Client: The target is a helix-turn-helix protein from Alphaproteobacteria: MTPQQCKAARAMLGLSQDGLAKRSGVAVSSIIPFEKGQRAPRNATLAAIRTALEAAGVEFIEENGGGAGVRLRR

The starting antibody Fv, numbered sequentially along each chain, is: VH: QVQLQESGPGLVKPSETLSLTCAVSGHSISSRYFWGWIRQPPGRGLEWIGSIQYTGITFTNPSLKSRATISVDTSKNQFSLKLNSVTAADTAVYYCARTDFDFKGIDYWGQGTLVTVSS VL: DIQLTQSPSFLSASVGDRVTIICRASQGIGKLLAWYQQKPGKAPKLLIYAADSLESGVPSRFSGSGSGTEFTLTISSLQPEDFATYYCQQYYNILFTFGQGTKVEIK

Folding the sequences together gives this model.
Amino acid sequence: MTPQQCKAARAMLGLSQDGLAKRSGVAVSSIIPFEKGQRAPRNATLAAIRTALEAAGVEFIEENGGGAGVRLRR
Amino acid sequence: QVQLQESGPGLVKPSETLSLTCAVSGHSISSRYFWGWIRQPPGRGLEWIGSIQYTGITFTNPSLKSRATISVDTSKNQFSLKLNSVTAADTAVYYCARTDFDFKGIDYWGQGTLVTVSS
Amino acid sequence: DIQLTQSPSFLSASVGDRVTIICRASQGIGKLLAWYQQKPGKAPKLLIYAADSLESGVPSRFSGSGSGTEFTLTISSLQPEDFATYYCQQYYNILFTFGQGTKVEIK
């Protein structure tokens, strides 16, 4: 999950960074610099953020010739 | 004050399309909120139909996804529901609502409008 | 996908009674659960959000608790205006679901 994918997923769900932090069980100070591309969080933190976004209703698309992306889960 | 008001025909024939509009006042529809439709058959529980953000991003109940279309008109501060191929099972009170997925769930509801599907 | 089951479905109580309604989720939803009150012929009204946060203007006799899969709405001293149907609703997933409702009637 890239910073751009995280930001896009959060925006598609109408979530604030604070709302995502609460859902993920992480500090908002882990999300803000990650989305700015300034700092990568630890793998466990990244997995918690990704899991919260997937549980909320999005699906991450891996780079596979068409570029990495995010879509709404069916 | 945020206010939501449903409008549309109260009687729809089977196999036709149910069409409703929600007018939003006291708040811009061009916001991070999702604008939702919920229905309640007479004497029954609440069923979420779907919601739309002003950008056009939509989420729809999988059981209704093939028949339900939700749209938004930001210039009129309105959003709409179309439900195709209706049957008697679609008879319900239809509510429009503001949804706050971030914090509050559903914080404002319209007064509701009864739509009866009958010949 | 996320099912909410309320108990009881019907409840008969007297003015002044302590009323407890339970909502159980089919999977963990954290605290992303809201409670609504609906009076006959009226739209639902938000009472509690985030499992335990009281919405503005809601009387303090209403309270919520729980997390994960089990949630409780409590009315500490039932008033005549509290006879209504109560619904829980999850917003853990953007595809919202409601409990089947609990009707609170006068004994």
């Amino acid at each position: 999950m890239t910073p751009q994918q995280c930001k896009a997923a959060r925006a598609m769900l109408g979530l604030s960074q604070d709302g995502l932090a609460k859902r993920s069980g992480v500090a908002v100070s882990s999300i803000i610099p990650f989305e700015k591309g300034q700092r990568a969080p630890r793998n466990a933190t990244l997995a918690a953020i990704r899991t919260a976004l997937e549980a909320a209703g999005v699906e991450f698309i891996e780079e596979n010739g068409g570029g990495a992306g995010v879509r709404l889960r069916r | 004050q945020v206010q939501l008001q449903e409008s549309g025909p109260g009687l729809v024939k089977p196999s036709e399309t149910l069409s409703l509009t929600c007018a939003v006042s006291g708040h811009s529809i061009s916001s991070r909120y999702f604008w939702g439709w919920i229905r309640q058959p007479p004497g029954r529980g609440l069923e979420w139909i779907g919601s739309i953000q002003y950008t056009g991003i939509t989420f729809t109940n999988p059981s209704l996804k093939s028949r339900a279309t939700i749209s938004v008109d930001t210039s009129k501060n309105q959003f709409s529901l179309k439900l195709n191929s209706v049957t008697a099972a679609d008879t319900a009170v239809y509510y429009c609502a503001r949804t706050d997925f971030d914090f509050k769930g559903i914080d404002y509801w319209g007064q509701g409008t009864l739509v009866t599907v009958s010949s | 996908d996320i099912q909410l089951t309320q108990s009881p479905s019907f409840l008969s109580a007297s003015v002044g009674d302590r009323v407890t309604i339970i909502c159980r989720a089919s999977q963990g939803i954290g605290k992303l659960l809201a409670w609504y009150q609906q009076k006959p012929g009226k739209a639902p009204k938000l009472l509690i959000y985030a499992a335990d946060s009281l919405e503005s203007g809601v009387p303090s006799r209403f309270s919520g608790s729980g997390s994960g899969t089990e949630f409780t709405l409590t009315i500490s001293s039932l008033q005549p205006e509290d006879f209504a149907t109560y619904y829980c609703q999850q917003y853990y997933n953007i595809l919202f679901t409601f409990g089947q409702g609990t009707k609170v009637e006068i004994k």

Consultant: All structures and binding effects here are predictions and may be mistaken.

Client: With H: and L: marking the antibody's heavy and light chains, and target residues unprefixed, what do H:F34Y, H:D102E, L:L32I and L:Y92L do?

Consultant: The modelled interaction gets much weaker. H:Y34 adds a hydrogen bond to the M12 backbone, but L:L92 loses the tyrosine's packing on A55. In CDR-H3, H:E102 still hydrogen-bonds to S16, though its packing shifts from S16 to G19. The extra length may fit poorly, but these mutations cannot be judged separately.

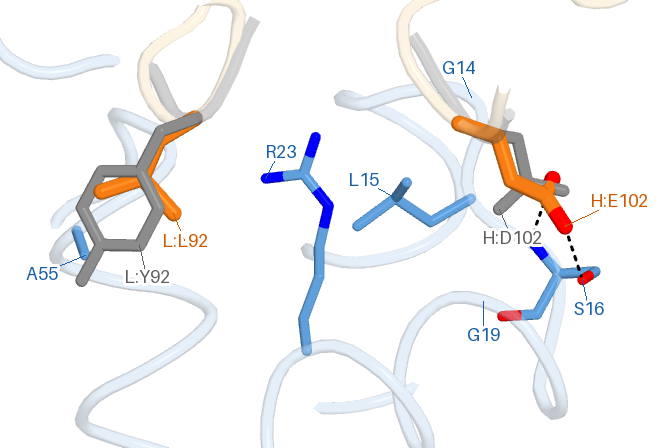
H:D102E and L:Y92L near S16, G19 and A55, with old side chains gray, new ones orange and target residues blue. The close-ups each come from a single predicted structure, whose polar contacts are dashed; the text goes by what most predictions agree on, which may be fewer bonds.

Client: What about H:I57K, H:D102V, H:F103L and L:L32S?

Consultant: A large predicted loss, with no reliable pose to inspect. Valine cannot make the side-chain hydrogen bonds that H:D102 offers S16, and lysine puts a charge where H:I57 meets the hydrophobic M12 and L72. Either could contribute.

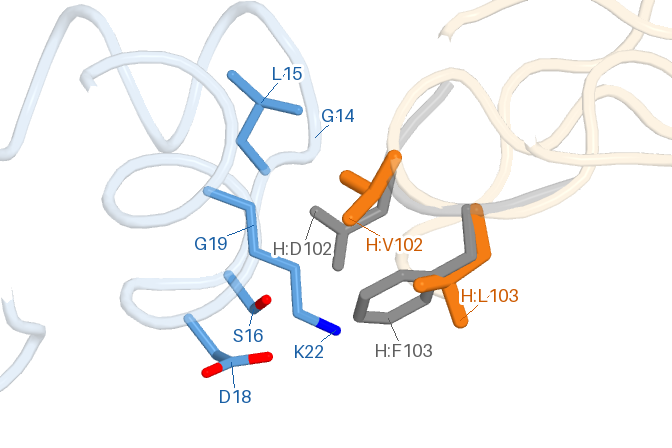
H:D102V and H:F103L overlaid on the reference pose, near S16, D18 and K22.

Client: And H:F101W, H:D102N, L:Y91D and L:N93Y?

Consultant: This variant is a poorer predicted binder. H:W101 keeps the phenylalanine's packing on L13 and A56 but not on L15 and R23. H:N102 still bonds to S16, and L:D91 to R23 through its backbone. L:Y93 replaces a hydrogen bond to A55 with packing, while the backbone bond of L:I94 moves from A56 to A55. The larger rings may unsettle the fit.

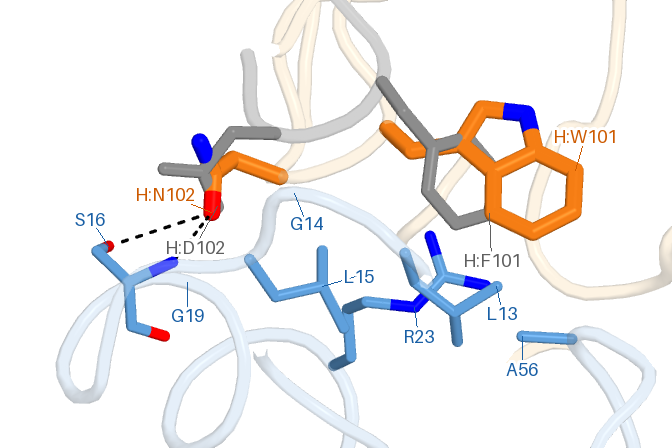
H:D102N and H:F101W near L13, L15, S16 and R23.

Client: How do L:L32D and L:I94L fare?

Consultant: The pair is predicted to be deleterious. L:D32 trades packing on R23 for salt bridges with K22 and R23. In CDR-L3, L:L94 still touches L13, but its backbone bond to A56 disappears, as does the bond from L:N93 to A55. Exposed salt bridges may not repay those losses.

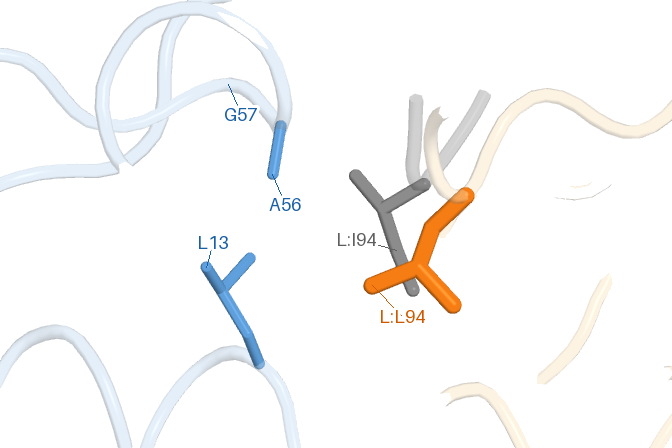
L:I94L near L13, A56 and G57.

Client: Suppose we take H:D102T with H:F103Y?

Consultant: The modelled interaction weakens. H:T102 bonds to the G14 and S16 backbone, but gives up the aspartate's packing and its bond to the S16 side chain. H:Y103 gains a bond to S16 where phenylalanine only grazes the target, apparently too little to compensate.

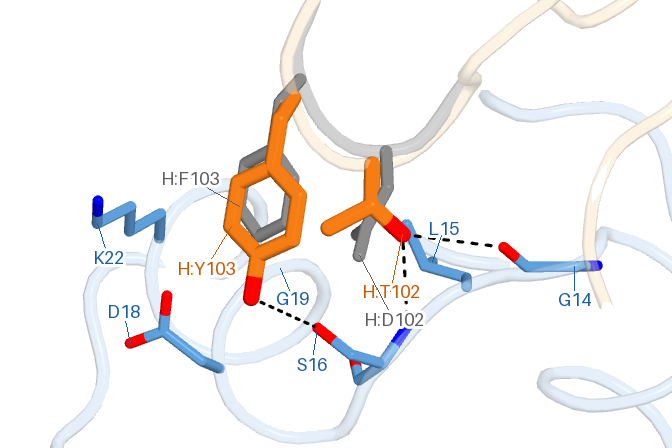
H:D102T and H:F103Y near G14, L15 and S16.

Client: What happens with H:R32Y and H:F59T?

Consultant: They are predicted to be neutral, so the reference stays. H:Y32 packs on G14 instead of bonding to its backbone. H:T59 largely withdraws from L72, while H:F34 gains contact with M12. This suggests the ring at H:59 in CDR-H2 is dispensable.

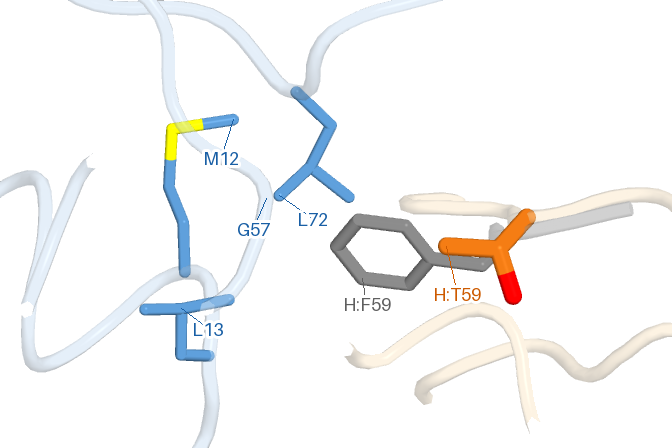
H:F59T near M12, L13 and L72.

Client: And H:D102H with L:L32Y?

Consultant: The variant is a much poorer predicted binder and has no dependable pose. Histidine replaces a compact, negative partner for S16 with a ring, and tyrosine adds bulk and a hydroxyl beside R23. Which matters more is unresolved.

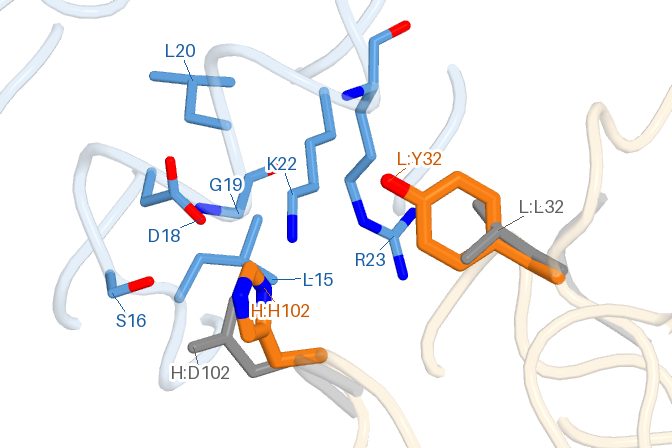
H:D102H and L:L32Y overlaid on the reference pose, near S16, K22 and R23.

Client: What do H:F59K and L:Y91H give?

Consultant: A predicted loss. H:K59 leaves L72 and only brushes L13, while L:H91 keeps its backbone bond to R23. H:F101 also stops packing on L13, L15 and R23. A charge near the target's leucines may be unwelcome, or the tyrosine may help support the loops.

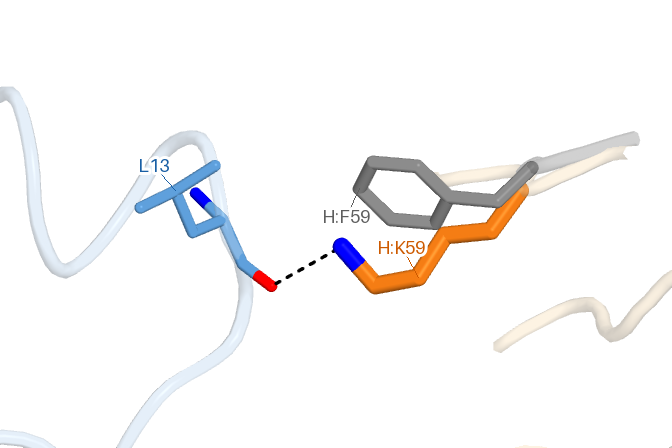
H:F59K near L13, with the reference antibody overlaid on the new pose.

Client: How about H:Q53F, H:T55S, H:F59N and H:D102N?

Consultant: Binding is modelled as weaker. H:F53 only skims A11, H:55 makes no lasting contact either way, and H:N59 loses L72. H:N102 retains the bonds to S16 and adds one to the G14 backbone. The contacts leave the result unclear, though the lost charge may matter: aspartate suits the start of a helix, where S16 sits.

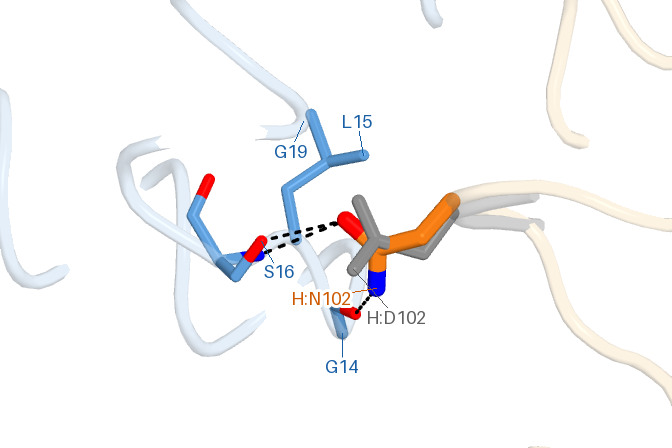
H:D102N near G14, L15 and S16.

Client: What of H:I57L, H:F59A, H:F101L and L:G30K?

Consultant: Together they are predicted to be beneficial, and this variant becomes the reference. In CDR-L1, L:K30 reaches the R23 backbone, where glycine has no steady contact. H:L57 preserves packing on M12 and L72. H:A59 leaves L72, but L:I94 now packs there, and H:F34 gains M12. H:L101 sheds the ring's packing yet keeps its backbone bond to R23. Smaller side chains may let the loops settle, though no single mutation can take the credit.

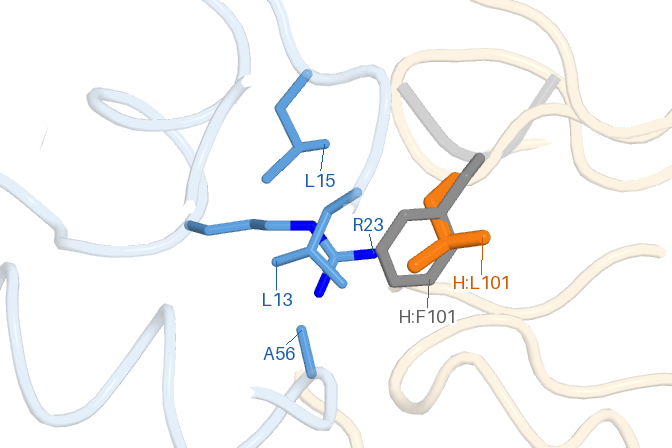
H:F101L near L13, L15, R23 and A56.

Client: From that reference, what do H:L101N and L:K30W do?

Consultant: They bring a predicted loss. H:N101 adds a bond to the L13 backbone, but places an amide beside hydrophobic residues. L:W30 packs on K22 and R23 at the expense of the lysine's hydrogen bond, and H:F34 loses M12. Lysine may be the better partner, since the R23 backbone lies near a helix end, where positive charge is generally welcome.

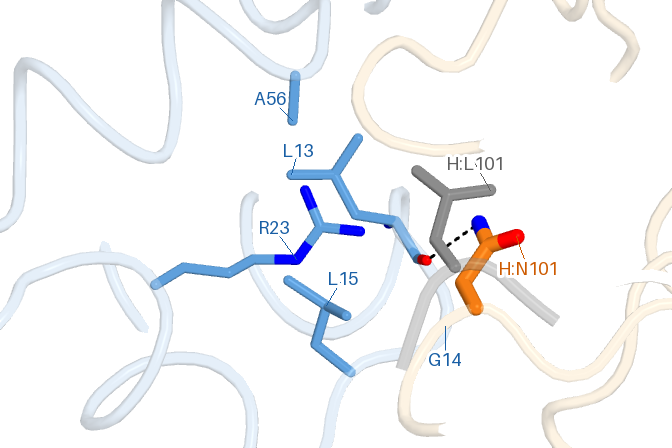
H:L101N near L13, L15 and R23.

Client: And H:Y33D, H:T55G, H:D102P and L:F96W?

Consultant: These are predicted to be strongly deleterious, and no trustworthy pose emerges. Of the replaced residues, only H:D102 steadily touches the target. Proline removes its carboxylate and constrains the loop, a plausible cause, although the other mutations could disturb the antibody's own structure.

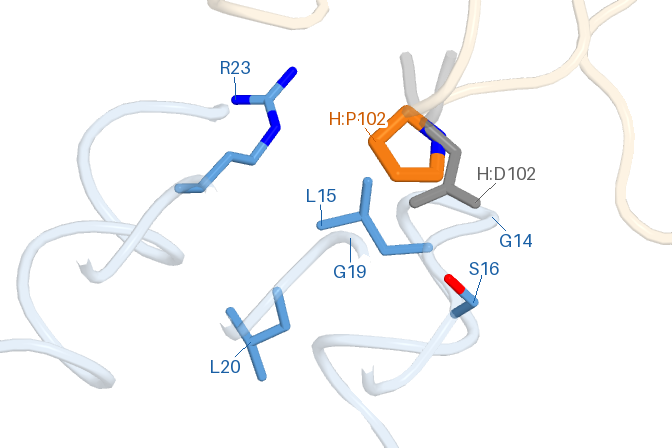
H:D102P overlaid on the reference pose, near G14, L15 and S16.

Client: What comes of H:L101Y, L:L32V, L:Y92I and L:N93D?

Consultant: A poorer predicted binder. H:Y101 packs on L13, L15, R23 and A56 and adds a bond to R23. L:V32 and L:I92 preserve their contacts, while L:D93 swaps the A55 bond for a salt bridge with R73. However, H:R32, H:F34 and H:Q53 lose their holds on G14, M12 and A11, respectively. Local gains may come at the cost of the wider fit.

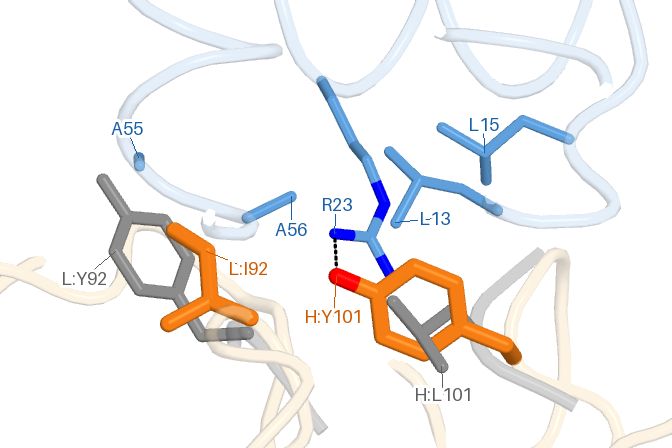
H:L101Y and L:Y92I near L13, R23, A55 and A56.

Client: How do H:L57K, H:L101A, L:Y91F and L:Y92F compare?

Consultant: The modelled interaction becomes far weaker. H:K57 abandons M12 and L72 for the backbone of R73 and R74. The other mutated residues keep their backbone bonds to R23, but L:N93 and L:I94 lose theirs to A55 and A56, and H:F34 loses M12. Holding R23 alone seems insufficient.

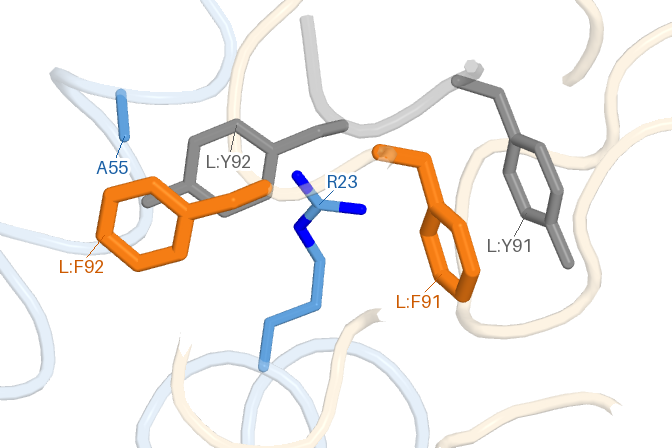
L:Y92F and L:Y91F near R23 and A55.

Client: What about H:F103E and L:L32F?

Consultant: A predicted gain, and both carry forward into the new reference. L:F32 packs on R23 as leucine does, and H:103 has no stable target contact before or after, so the contacts do not explain it. An aromatic face may suit arginine, or glutamate may benefit from the nearby K22.

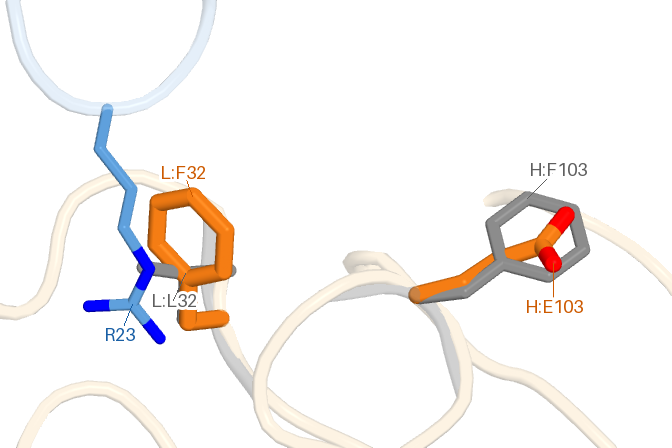
L:L32F and H:F103E, shown with R23.

Client: And H:F34S, H:L57H, H:L101Y and L:F32L?

Consultant: This set is predicted to be deleterious. H:S34 loses M12 and L13, H:H57 keeps M12 but not L72, and L:I94 shifts from L72 to L13. L:L32 still meets R23. H:Y101 again packs widely, and again H:R32 lets go of G14. Thinner coverage of the hydrophobic patch is a likely contributor.

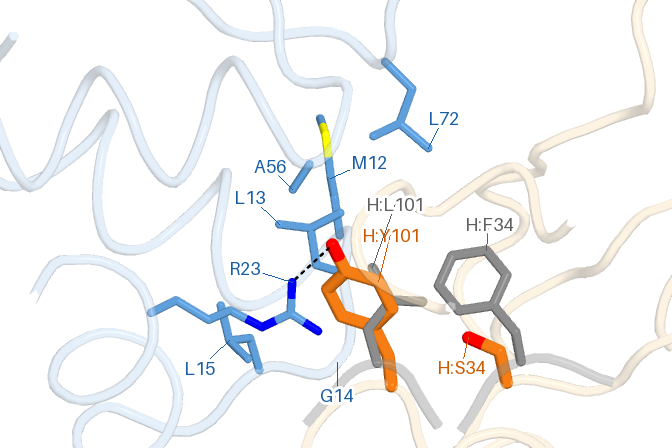
H:L101Y and H:F34S near M12, L13, R23 and L72.

Client: What do H:L57A, H:L101Y, L:K30R and L:F32Y yield?

Consultant: A large predicted loss. L:R30 bonds to the K22 and R23 backbone, L:Y32 stays on R23, and H:Y101 makes its broad contacts. But H:A57 scarcely reaches M12 and L72, L:I94 gives way to H:F34 at L72, and L:N93 loses its bond to A55. Extra contacts around R23 apparently cannot offset these changes.

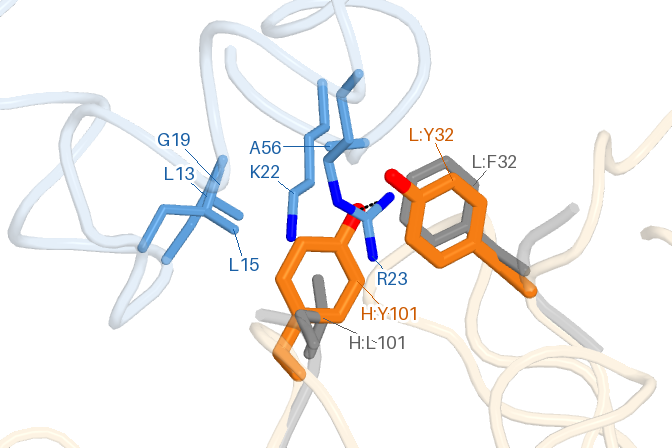
H:L101Y and L:F32Y near L15, K22 and R23.

Client: And H:Q53K, H:T99I, L:N93S and L:I94V?

Consultant: The modelled interaction is essentially unchanged, so the reference stays. H:K53 keeps the bond to the A11 backbone, and H:99 remains out of steady contact. L:S93 loses the A55 bond, and L:V94 loses L72 while retaining its backbone bond to A56. H:R32 loses G14 and H:F34 loses M12, perhaps balanced by H:L101 packing on L13 and L15.

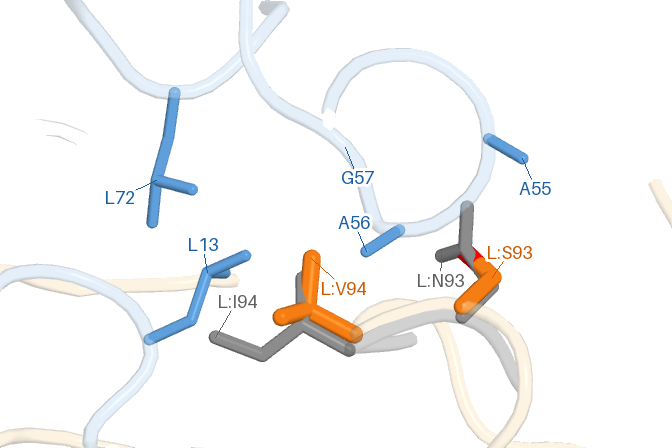
L:I94V and L:N93S near A55, A56 and L72.

Client: Which design comes out best overall?

Consultant: The one carrying H:I57L, H:F59A, H:F101L, H:F103E, L:G30K and L:L32F. It is a better predicted binder than the start, with a confidently modelled interface: VH: QVQLQESGPGLVKPSETLSLTCAVSGHSISSRYFWGWIRQPPGRGLEWIGSIQYTGLTATNPSLKSRATISVDTSKNQFSLKLNSVTAADTAVYYCARTDLDEKGIDYWGQGTLVTVSS VL: DIQLTQSPSFLSASVGDRVTIICRASQGIKKFLAWYQQKPGKAPKLLIYAADSLESGVPSRFSGSGSGTEFTLTISSLQPEDFATYYCQQYYNILFTFGQGTKVEIK

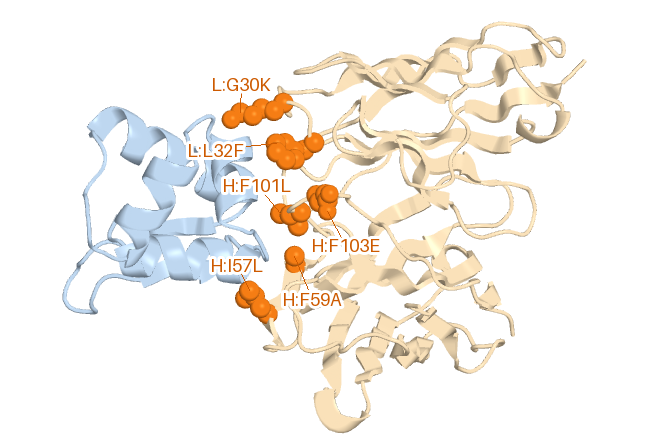
The final complex, with the target pale blue, the antibody pale orange and the changed side chains as orange spheres.

Client: What does this target want from a binder?

Consultant: The predictions favor aspartate at H:102 against S16; every variant replacing it does worse, though always alongside other mutations. They favor hydrophobic side chains at H:34, H:57 and L:94 over M12, L13 and L72, with room for a small residue at H:59. Around R23, they favor lysine at L:30, phenylalanine at L:32, and backbone bonds from H:101, L:91 and L:92, with leucine sufficient at H:101. The CDR-L3 bonds to A55 and A56 look worth preserving, though the one from L:N93 is not indispensable.

The predictions discourage lysine at H:57 or H:59, shrinking H:34 or H:57, and tyrosine or tryptophan at H:101. Since these mutations all come in groups, each preference is an inference, but added contacts repeatedly fail to help when existing ones are lost.